# A nanobody against a UPF0033 domain-containing protein

The surface covered by the nanobody lay across helices, strands and a loop of its target, a UPF0033 domain-containing protein from Methanosarcinales. The helical part was rich in basic side chains, while the strands mixed glutamates with aliphatic residues.

Target sequence, possibly one domain of the protein: MIEVFGDTLKYHKRPLYFIMECLDARGLTCPIPLFYVKQRIEGMESGSLLEVFADDEKAKKTIPRWCGMHSHEVLEIVELGECFKILIRKS

Starting nanobody (VHH), 117 residues: DVQLVESGGGVVQPGGSLRLSCVASGYTVSYLSVGWYRQAPGKEREKVAHISVLGTIYYADSAKGRFTISRDESKNTVYLQMNSLRPEDTAAYYCRALNIKTGDYYWGQGTLVTVSS

Co-folded model of the target and the binder:
Amino acid sequence: MIEVFGDTLKYHKRPLYFIMECLDARGLTCPIPLFYVKQRIEGMESGSLLEVFADDEKAKKTIPRWCGMHSHEVLEIVELGECFKILIRKS
Amino acid sequence: DVQLVESGGGVVQPGGSLRLSCVASGYTVSYLSVGWYRQAPGKEREKVAHISVLGTIYYADSAKGRFTISRDESKNTVYLQMNSLRPEDTAAYYCRALNIKTGDYYWGQGTLVTVSS
């Protein structure tokens, strides 16, 4: 478990029992971060969480847009200074 | 379309305080990841503070301990409280909103902060 969002994620009975996978796409530029997100999500179970680290600002646009088109949910985008992370729930 | 309007800038002496406001219209601030940026003359725009949709806050080193970002959903507004201001804080301050569901970005027009004795 990388990070707990219990009160915000509202999974009171099973808030963190889904596997949280981590994808480090820092240092990669468009379209590579999105390509890796697509590949990882394809192998995940429905309802599972993916935490993506990235530093190409374009990923803040391309990843949420792709997620929306495929019914995956972006739950959070957190600024970390030199990079950011995106939390995704696979539909 | 989302519009952001900053206000609260002005001229203040060193050690003083200002409260900047970023009012969003066209979308609720509850789905927006919002940050404050600043740009001094001749310098690149830099991140100052950021508040995520779930309330996670980031501060640049230059802002820690002096600036506080907050959000009031009832007023659709994000604030930057700036205390202990220094001449090096002189800049145009901008808010930027990211809609985390669409990936769309929006910038405000900016508000000028001048800190001088």

Residues are numbered sequentially along each chain, without an antibody numbering scheme. All structures and binding effects described here were computed, not measured. Each variant was made from the running best, initially the starting nanobody, and compared with it.

## 1. L54E

The binder's L54, in CDR2, packed against target E76 and formed a backbone hydrogen bond with it. With glutamate in its place, the variant ranked far worse and could not be placed reliably on the target. Glutamate retains the backbone groups, so the loss probably came from the side chain, which gave up leucine's nonpolar shape and may also have repelled E76.

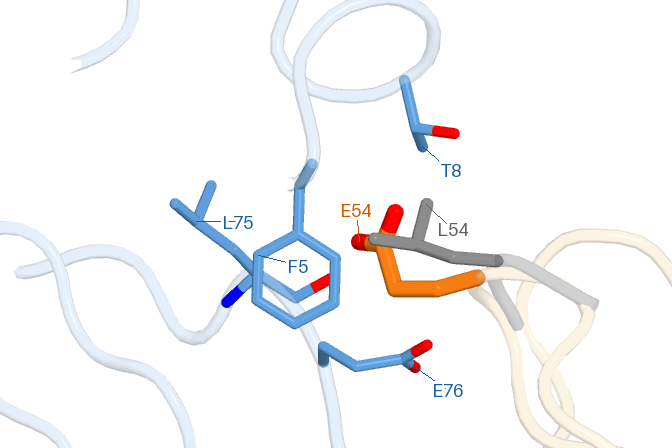
L54E overlaid on the earlier pose near target L75 and E76, with the old side chain gray, the new one orange and target residues blue. Dashes in these pictures mark polar contacts in a single prediction; the description keeps to bonds found in a majority of the models.

## 2. G103V

In CDR3, the binder's G103 only grazed target K60, K61 and P64. Valine there ranked far worse, and the binding mode became uncertain. A glycine with little contact can still matter: it may allow a close approach to the target, or a backbone conformation that other residues adopt poorly.

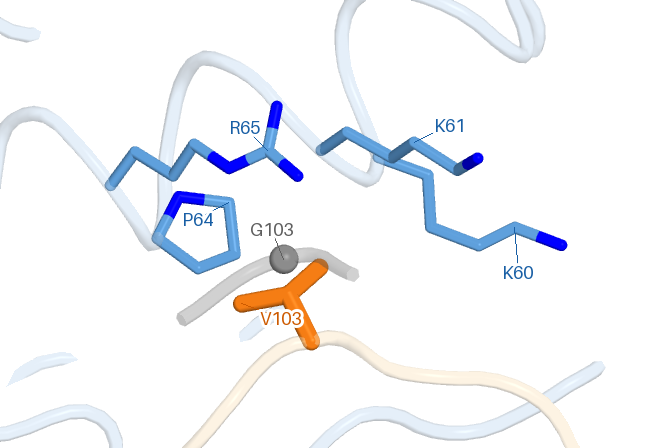
G103V with target K60, K61, P64 and R65.

## 3. L98Y/I100W

Both replacements put aromatic rings into CDR3, where L98 had packed against target K60 and I77, and I100 against target V74 and I77. The pair ranked far worse, with no dependable model of the complex. The rings may have been too bulky for this aliphatic patch, though either could have been responsible.

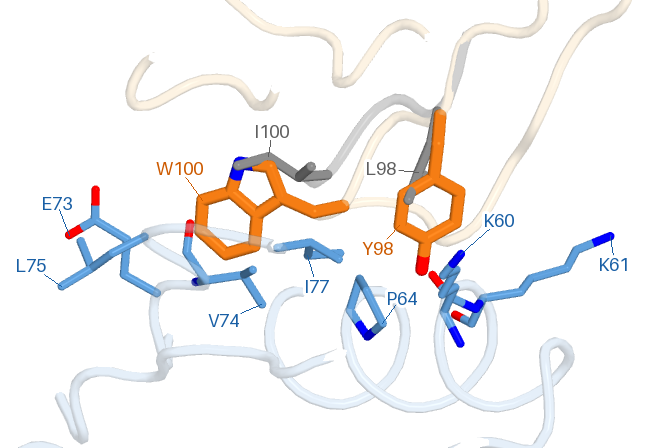
L98Y/I100W on the earlier pose, near target K60, V74 and I77.

## 4. S52L/Y58F

The binder's S52 hydrogen-bonded to target E76, and its Y58 lay against target E79, L80 and G81. Replacing both gave a variant that ranked far worse and had no settled orientation. Each replacement removed a hydroxyl. Losing the serine's hydrogen bond was a plausible cause, but the two effects were not separated.

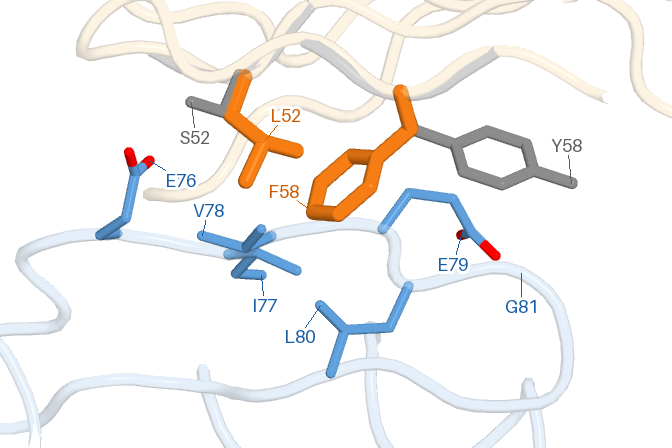
S52L/Y58F on the earlier pose, beside target E76, E79, L80 and G81.

## 5. L54V/Y105K

This variant shortened L54, which rested on target E76, and put lysine at Y105, a CDR3 residue without a steady target contact. It ranked far worse, and its position on the target was unresolved. Valine may have fitted less well than leucine, or the added positive charge may have been unwelcome near the target's basic residues.

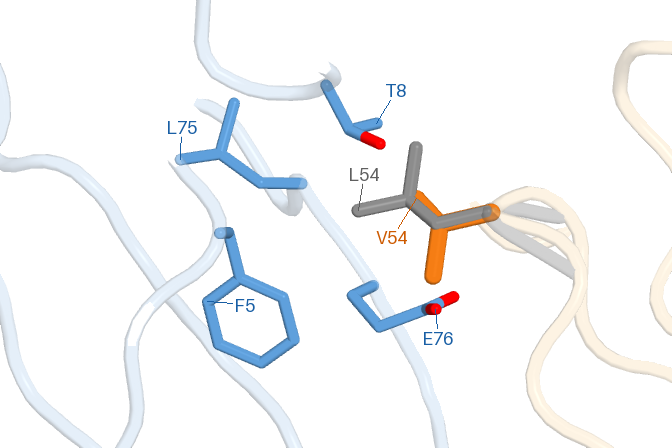
L54V on the earlier pose, with target F5, T8, L75 and E76.

## 6. L54F/L98F

Phenylalanine replaced two binder leucines, L54 against target E76 and L98 against target K60 and I77. The result ranked far worse and yielded no trustworthy complex. Both positions stayed hydrophobic, which suggested that shape mattered at one or both, since a rigid ring fills space differently from a branched chain.

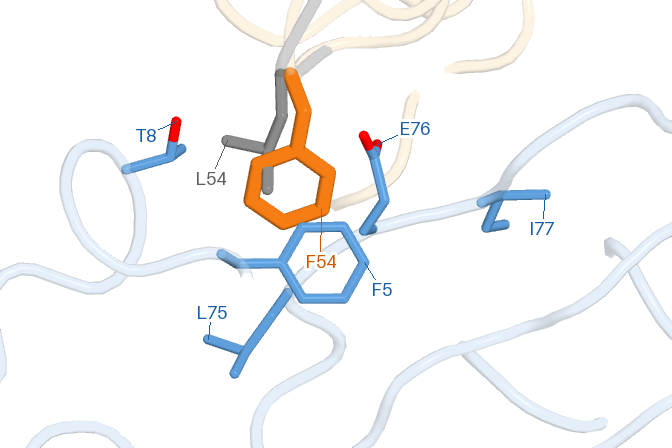
L54F on the earlier pose, with target L75, E76 and I77.

## 7. L54R/G55D

Charges were introduced at neighboring CDR2 positions: L54, which packed on target E76, and G55, which only brushed it. This variant ranked far worse, with no reliable placement. Arginine could in principle pair with E76, but it sacrificed the leucine, while the aspartate added a like charge near E76 and may have constrained the loop.

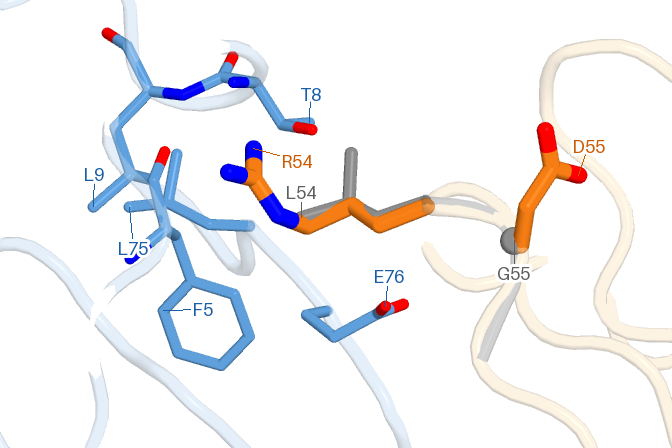
L54R/G55D on the earlier pose, near target T8, L75 and E76.

## 8. K101R/G103E

The binder's K101 formed a salt bridge with target E73 and a hydrogen bond to the backbone of target V74. G103 lay lightly against target K60, K61 and P64. Together, the replacements ranked far worse and left the binding mode undefined. Arginine preserved the charge, so the loss of glycine was the likelier cause, given the result with G103V.

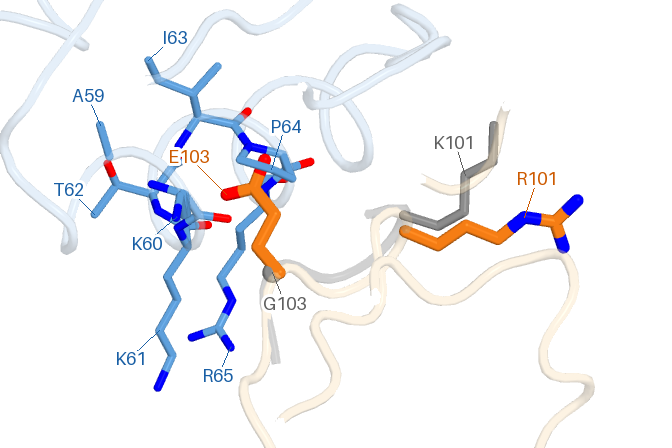
K101R/G103E on the earlier pose, with target K60, K61, P64 and R65.

## 9. G103E

Here glutamate alone replaced the binder's G103, at its slight contact with target K60, K61 and P64. The variant ranked far worse, again without a credible complex. G103E was therefore sufficient for a large loss, and the previous variant said little about K101R. A charge complementary to the nearby lysines apparently could not compensate for losing glycine's small size or flexibility.

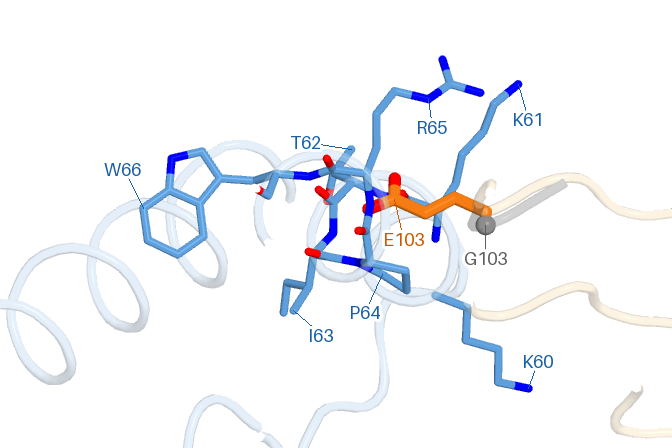
G103E on the earlier pose, among target K60, K61, P64 and R65.

## 10. L98D/T102E

Acidic residues replaced L98, which packed on target K60 and I77, and T102, which skimmed target K61, P64 and R65. The combination ranked far worse, and no clear arrangement of the two proteins emerged. Although both charges complemented the basic surface, aspartate removed leucine's nonpolar packing, which may have outweighed any attraction. The share due to T102E was unknown.

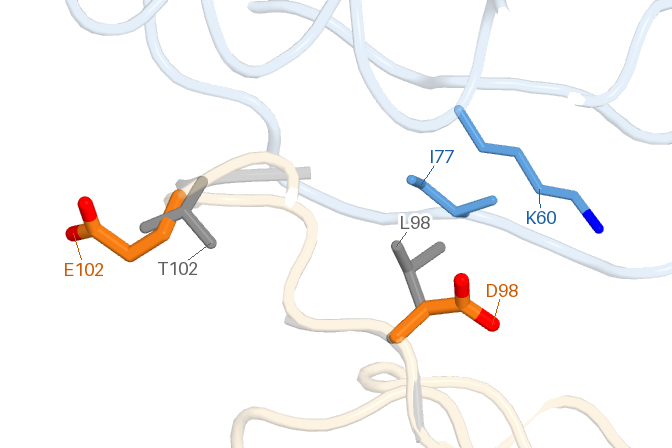
L98D/T102E on the earlier pose, with target K60 and I77.

## 11. Y58P/G103R

The binder's Y58 covered target E79, L80 and G81, while G103 made only marginal contact with target K60, K61 and P64. With proline and arginine there, the variant ranked far worse and could not be positioned with confidence. Proline removed a broad packing surface and may have distorted the backbone. Arginine added bulk and positive charge where glycine had already proved hard to replace.

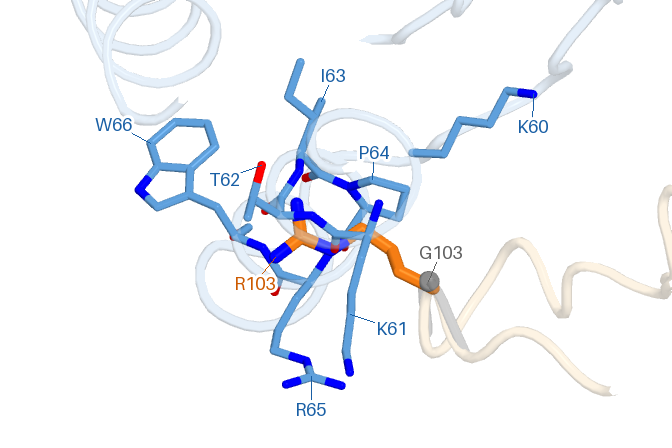
G103R on the earlier pose, near target K60, K61, P64 and R65.

## 12. R96E

The binder's R96, in CDR3, formed a salt bridge with target E57 but also sat close to the like charge of target K60. Reversing its charge ranked better, and this variant became the running best.

E96 formed a salt bridge with target K61, and the binder's Y105 now packed against that lysine too. The gain probably came from removing the repulsion with K60 while still pairing with an opposite charge. The original salt bridge had been only part of the local electrostatics, and the neighboring lysines appeared to favor an acid.

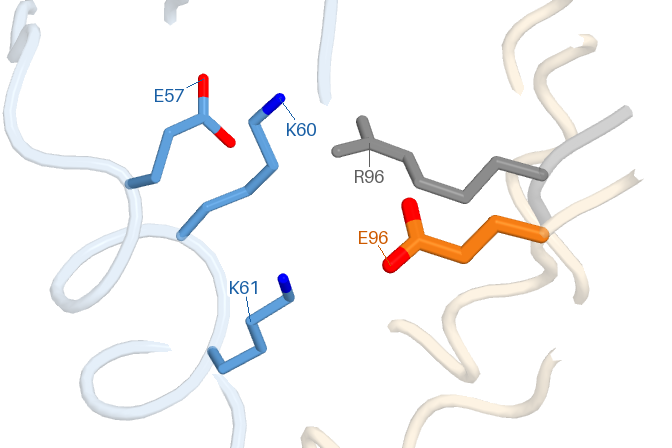
R96E with target E57, K60 and K61.

## 13. Y58W/G103E

In the new running best, the binder's G103 made a backbone hydrogen bond to target R65, and Y58 still packed on target E79, L80 and G81. Replacing both ranked far worse, leaving no well-defined complex. G103E had already caused a large loss by itself and could account for this one, so tryptophan at position 58 could not be judged.

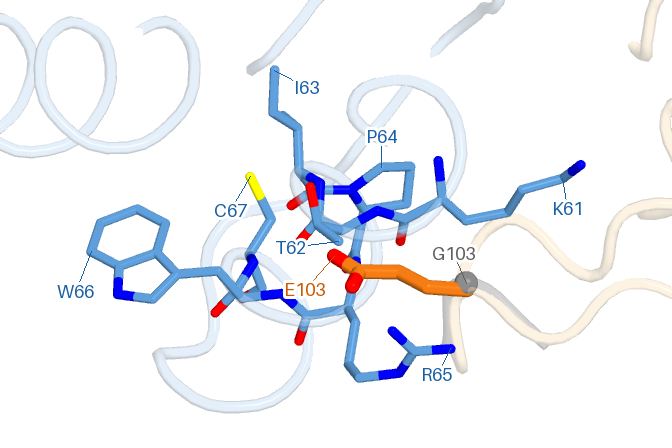
G103E on the earlier pose, beside target K61, P64 and R65.

## 14. Y105W

The binder's Y105 had packed against target K61 since R96E was introduced. Enlarging it to tryptophan ranked far worse. W105 still packed on K61, so the contacts did not explain the loss. The larger ring or the missing hydroxyl may have affected the shape of CDR3.

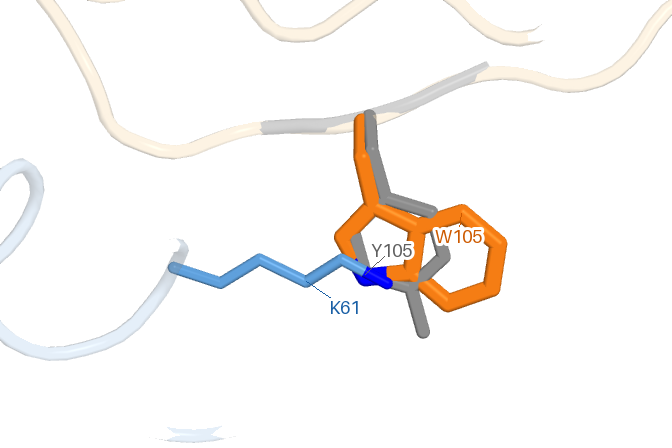
Y105W with target K61.

## 15. L54I/I100V

Two conservative replacements were combined, at L54 against target E76 and at I100 against target V74 and I77. The variant ranked far worse, and its placement was unreliable. Isoleucine moves leucine's branch point closer to the backbone, and valine is one carbon smaller than isoleucine. At least one of these sites seemed sensitive to small differences in shape.

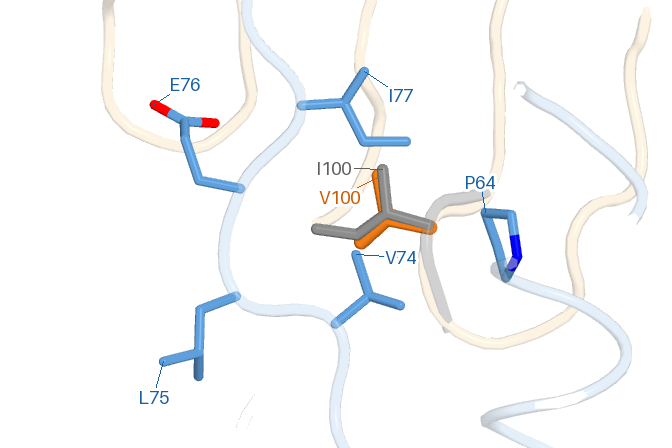
I100V on the earlier pose, with target P64, V74 and I77.

## 16. L98Y

In the running best, the binder's L98 packed against target K60. Tyrosine, now introduced alone, ranked far worse and gave no convincing binding mode. This isolated a cost at position 98. A preference for a compact aliphatic side chain would also fit the earlier paired variants carrying tyrosine, phenylalanine or aspartate there.

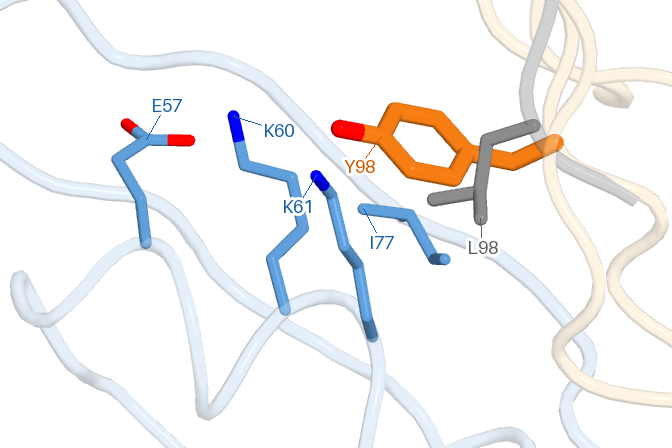
L98Y on the earlier pose, near target E57, K60, K61 and I77.

## 17. T56S/K101R

The binder's T56, in CDR2, packed on target V78, and K101 formed a salt bridge with target E73. The variant with serine and arginine ranked better and took over as the running best, retaining R96E.

S56 still packed on V78, whereas R101 lost the salt bridge and only brushed target P64, G68 and E73. These contacts offered no clear reason for the gain, and neither replacement could be credited individually. The result did show that the E73 salt bridge was dispensable in this design, and it supported G103E as the cause of the loss in variant 8.

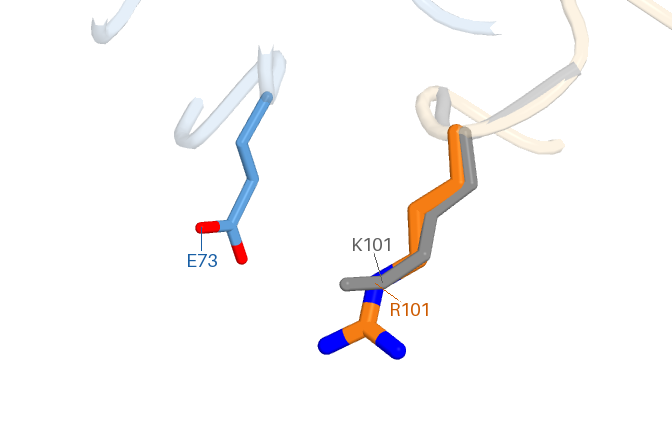
K101R with target E73.

## 18. L54F

The binder's L54 still had its packing and backbone hydrogen bond with target E76 when phenylalanine alone replaced it. The variant ranked far worse, with no secure position on the target. Acidic, basic, aromatic and other aliphatic residues had now all appeared here in poorly ranked variants. A close fit to leucine's shape was the simplest inference, although only glutamate and phenylalanine were tested singly.

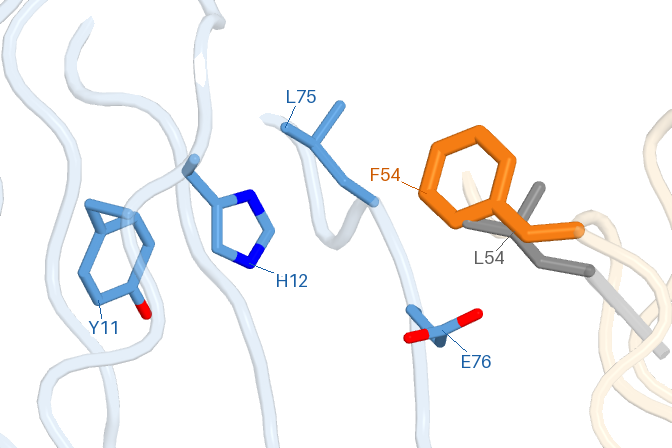
L54F on the earlier pose, with target Y11, H12, L75 and E76.

## 19. G103V

Valine was tried again at the binder's G103, which now lightly touched target K61, P64 and R65. Against the running best it ranked far worse, and the complex was again poorly defined. The replacements accumulated elsewhere had evidently not relieved the apparent need for glycine.

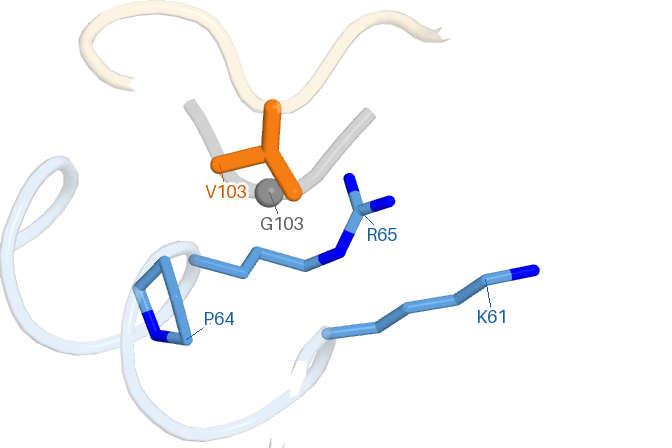
G103V with target K61, P64 and R65.

## The final design

The overall best was variant 17, carrying T56S/R96E/K101R. It ranked better than the starting nanobody, and its predicted interface was moderately confident.

Final sequence: DVQLVESGGGVVQPGGSLRLSCVASGYTVSYLSVGWYRQAPGKEREKVAHISVLGSIYYADSAKGRFTISRDESKNTVYLQMNSLRPEDTAAYYCEALNIRTGDYYWGQGTLVTVSS

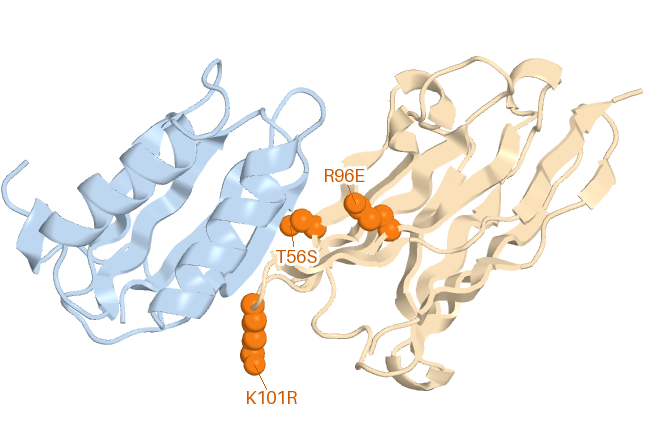
The whole final complex, with the target pale blue, the binder pale orange and the side chains that differ from the start shown as orange spheres.

## What the predictions favored for this target

Along the target's strands and loop, the modelled interface rested on CDR2. The binder's S52 and the backbone of V53 and L54 hydrogen-bonded to target E76, with leucine the favored side chain at position 54. Binder S56 packed on target V78, and binder Y58 on target E79, L80 and G81. The binder's H50 and framework K47 also packed on E79, and K47 formed salt bridges with target E57 and E79 despite lying near target K60.

Against the target's helices, the predictions favored an acid at binder position 96, paired with target K61, and tyrosine over tryptophan at binder position 105. The binder's D104 added a salt bridge with target R65. Compact aliphatic residues supplied the remaining packing, binder L98 on target K60 and binder I100 on target V74 and I77. Arginine at binder position 101 was favored in combination with S56, without a salt bridge to target E73.

The clearest things to avoid were adding a side chain at the binder's G103, replacing its L54, and putting a large ring at its position 98. Keeping binder S52, Y58 and I100 was the cautious choice, though they were replaced only in pairs with other residues. Complementary charge improved predicted binding where it replaced a partly mismatched charge, but not in variants where it displaced a glycine or a packed leucine.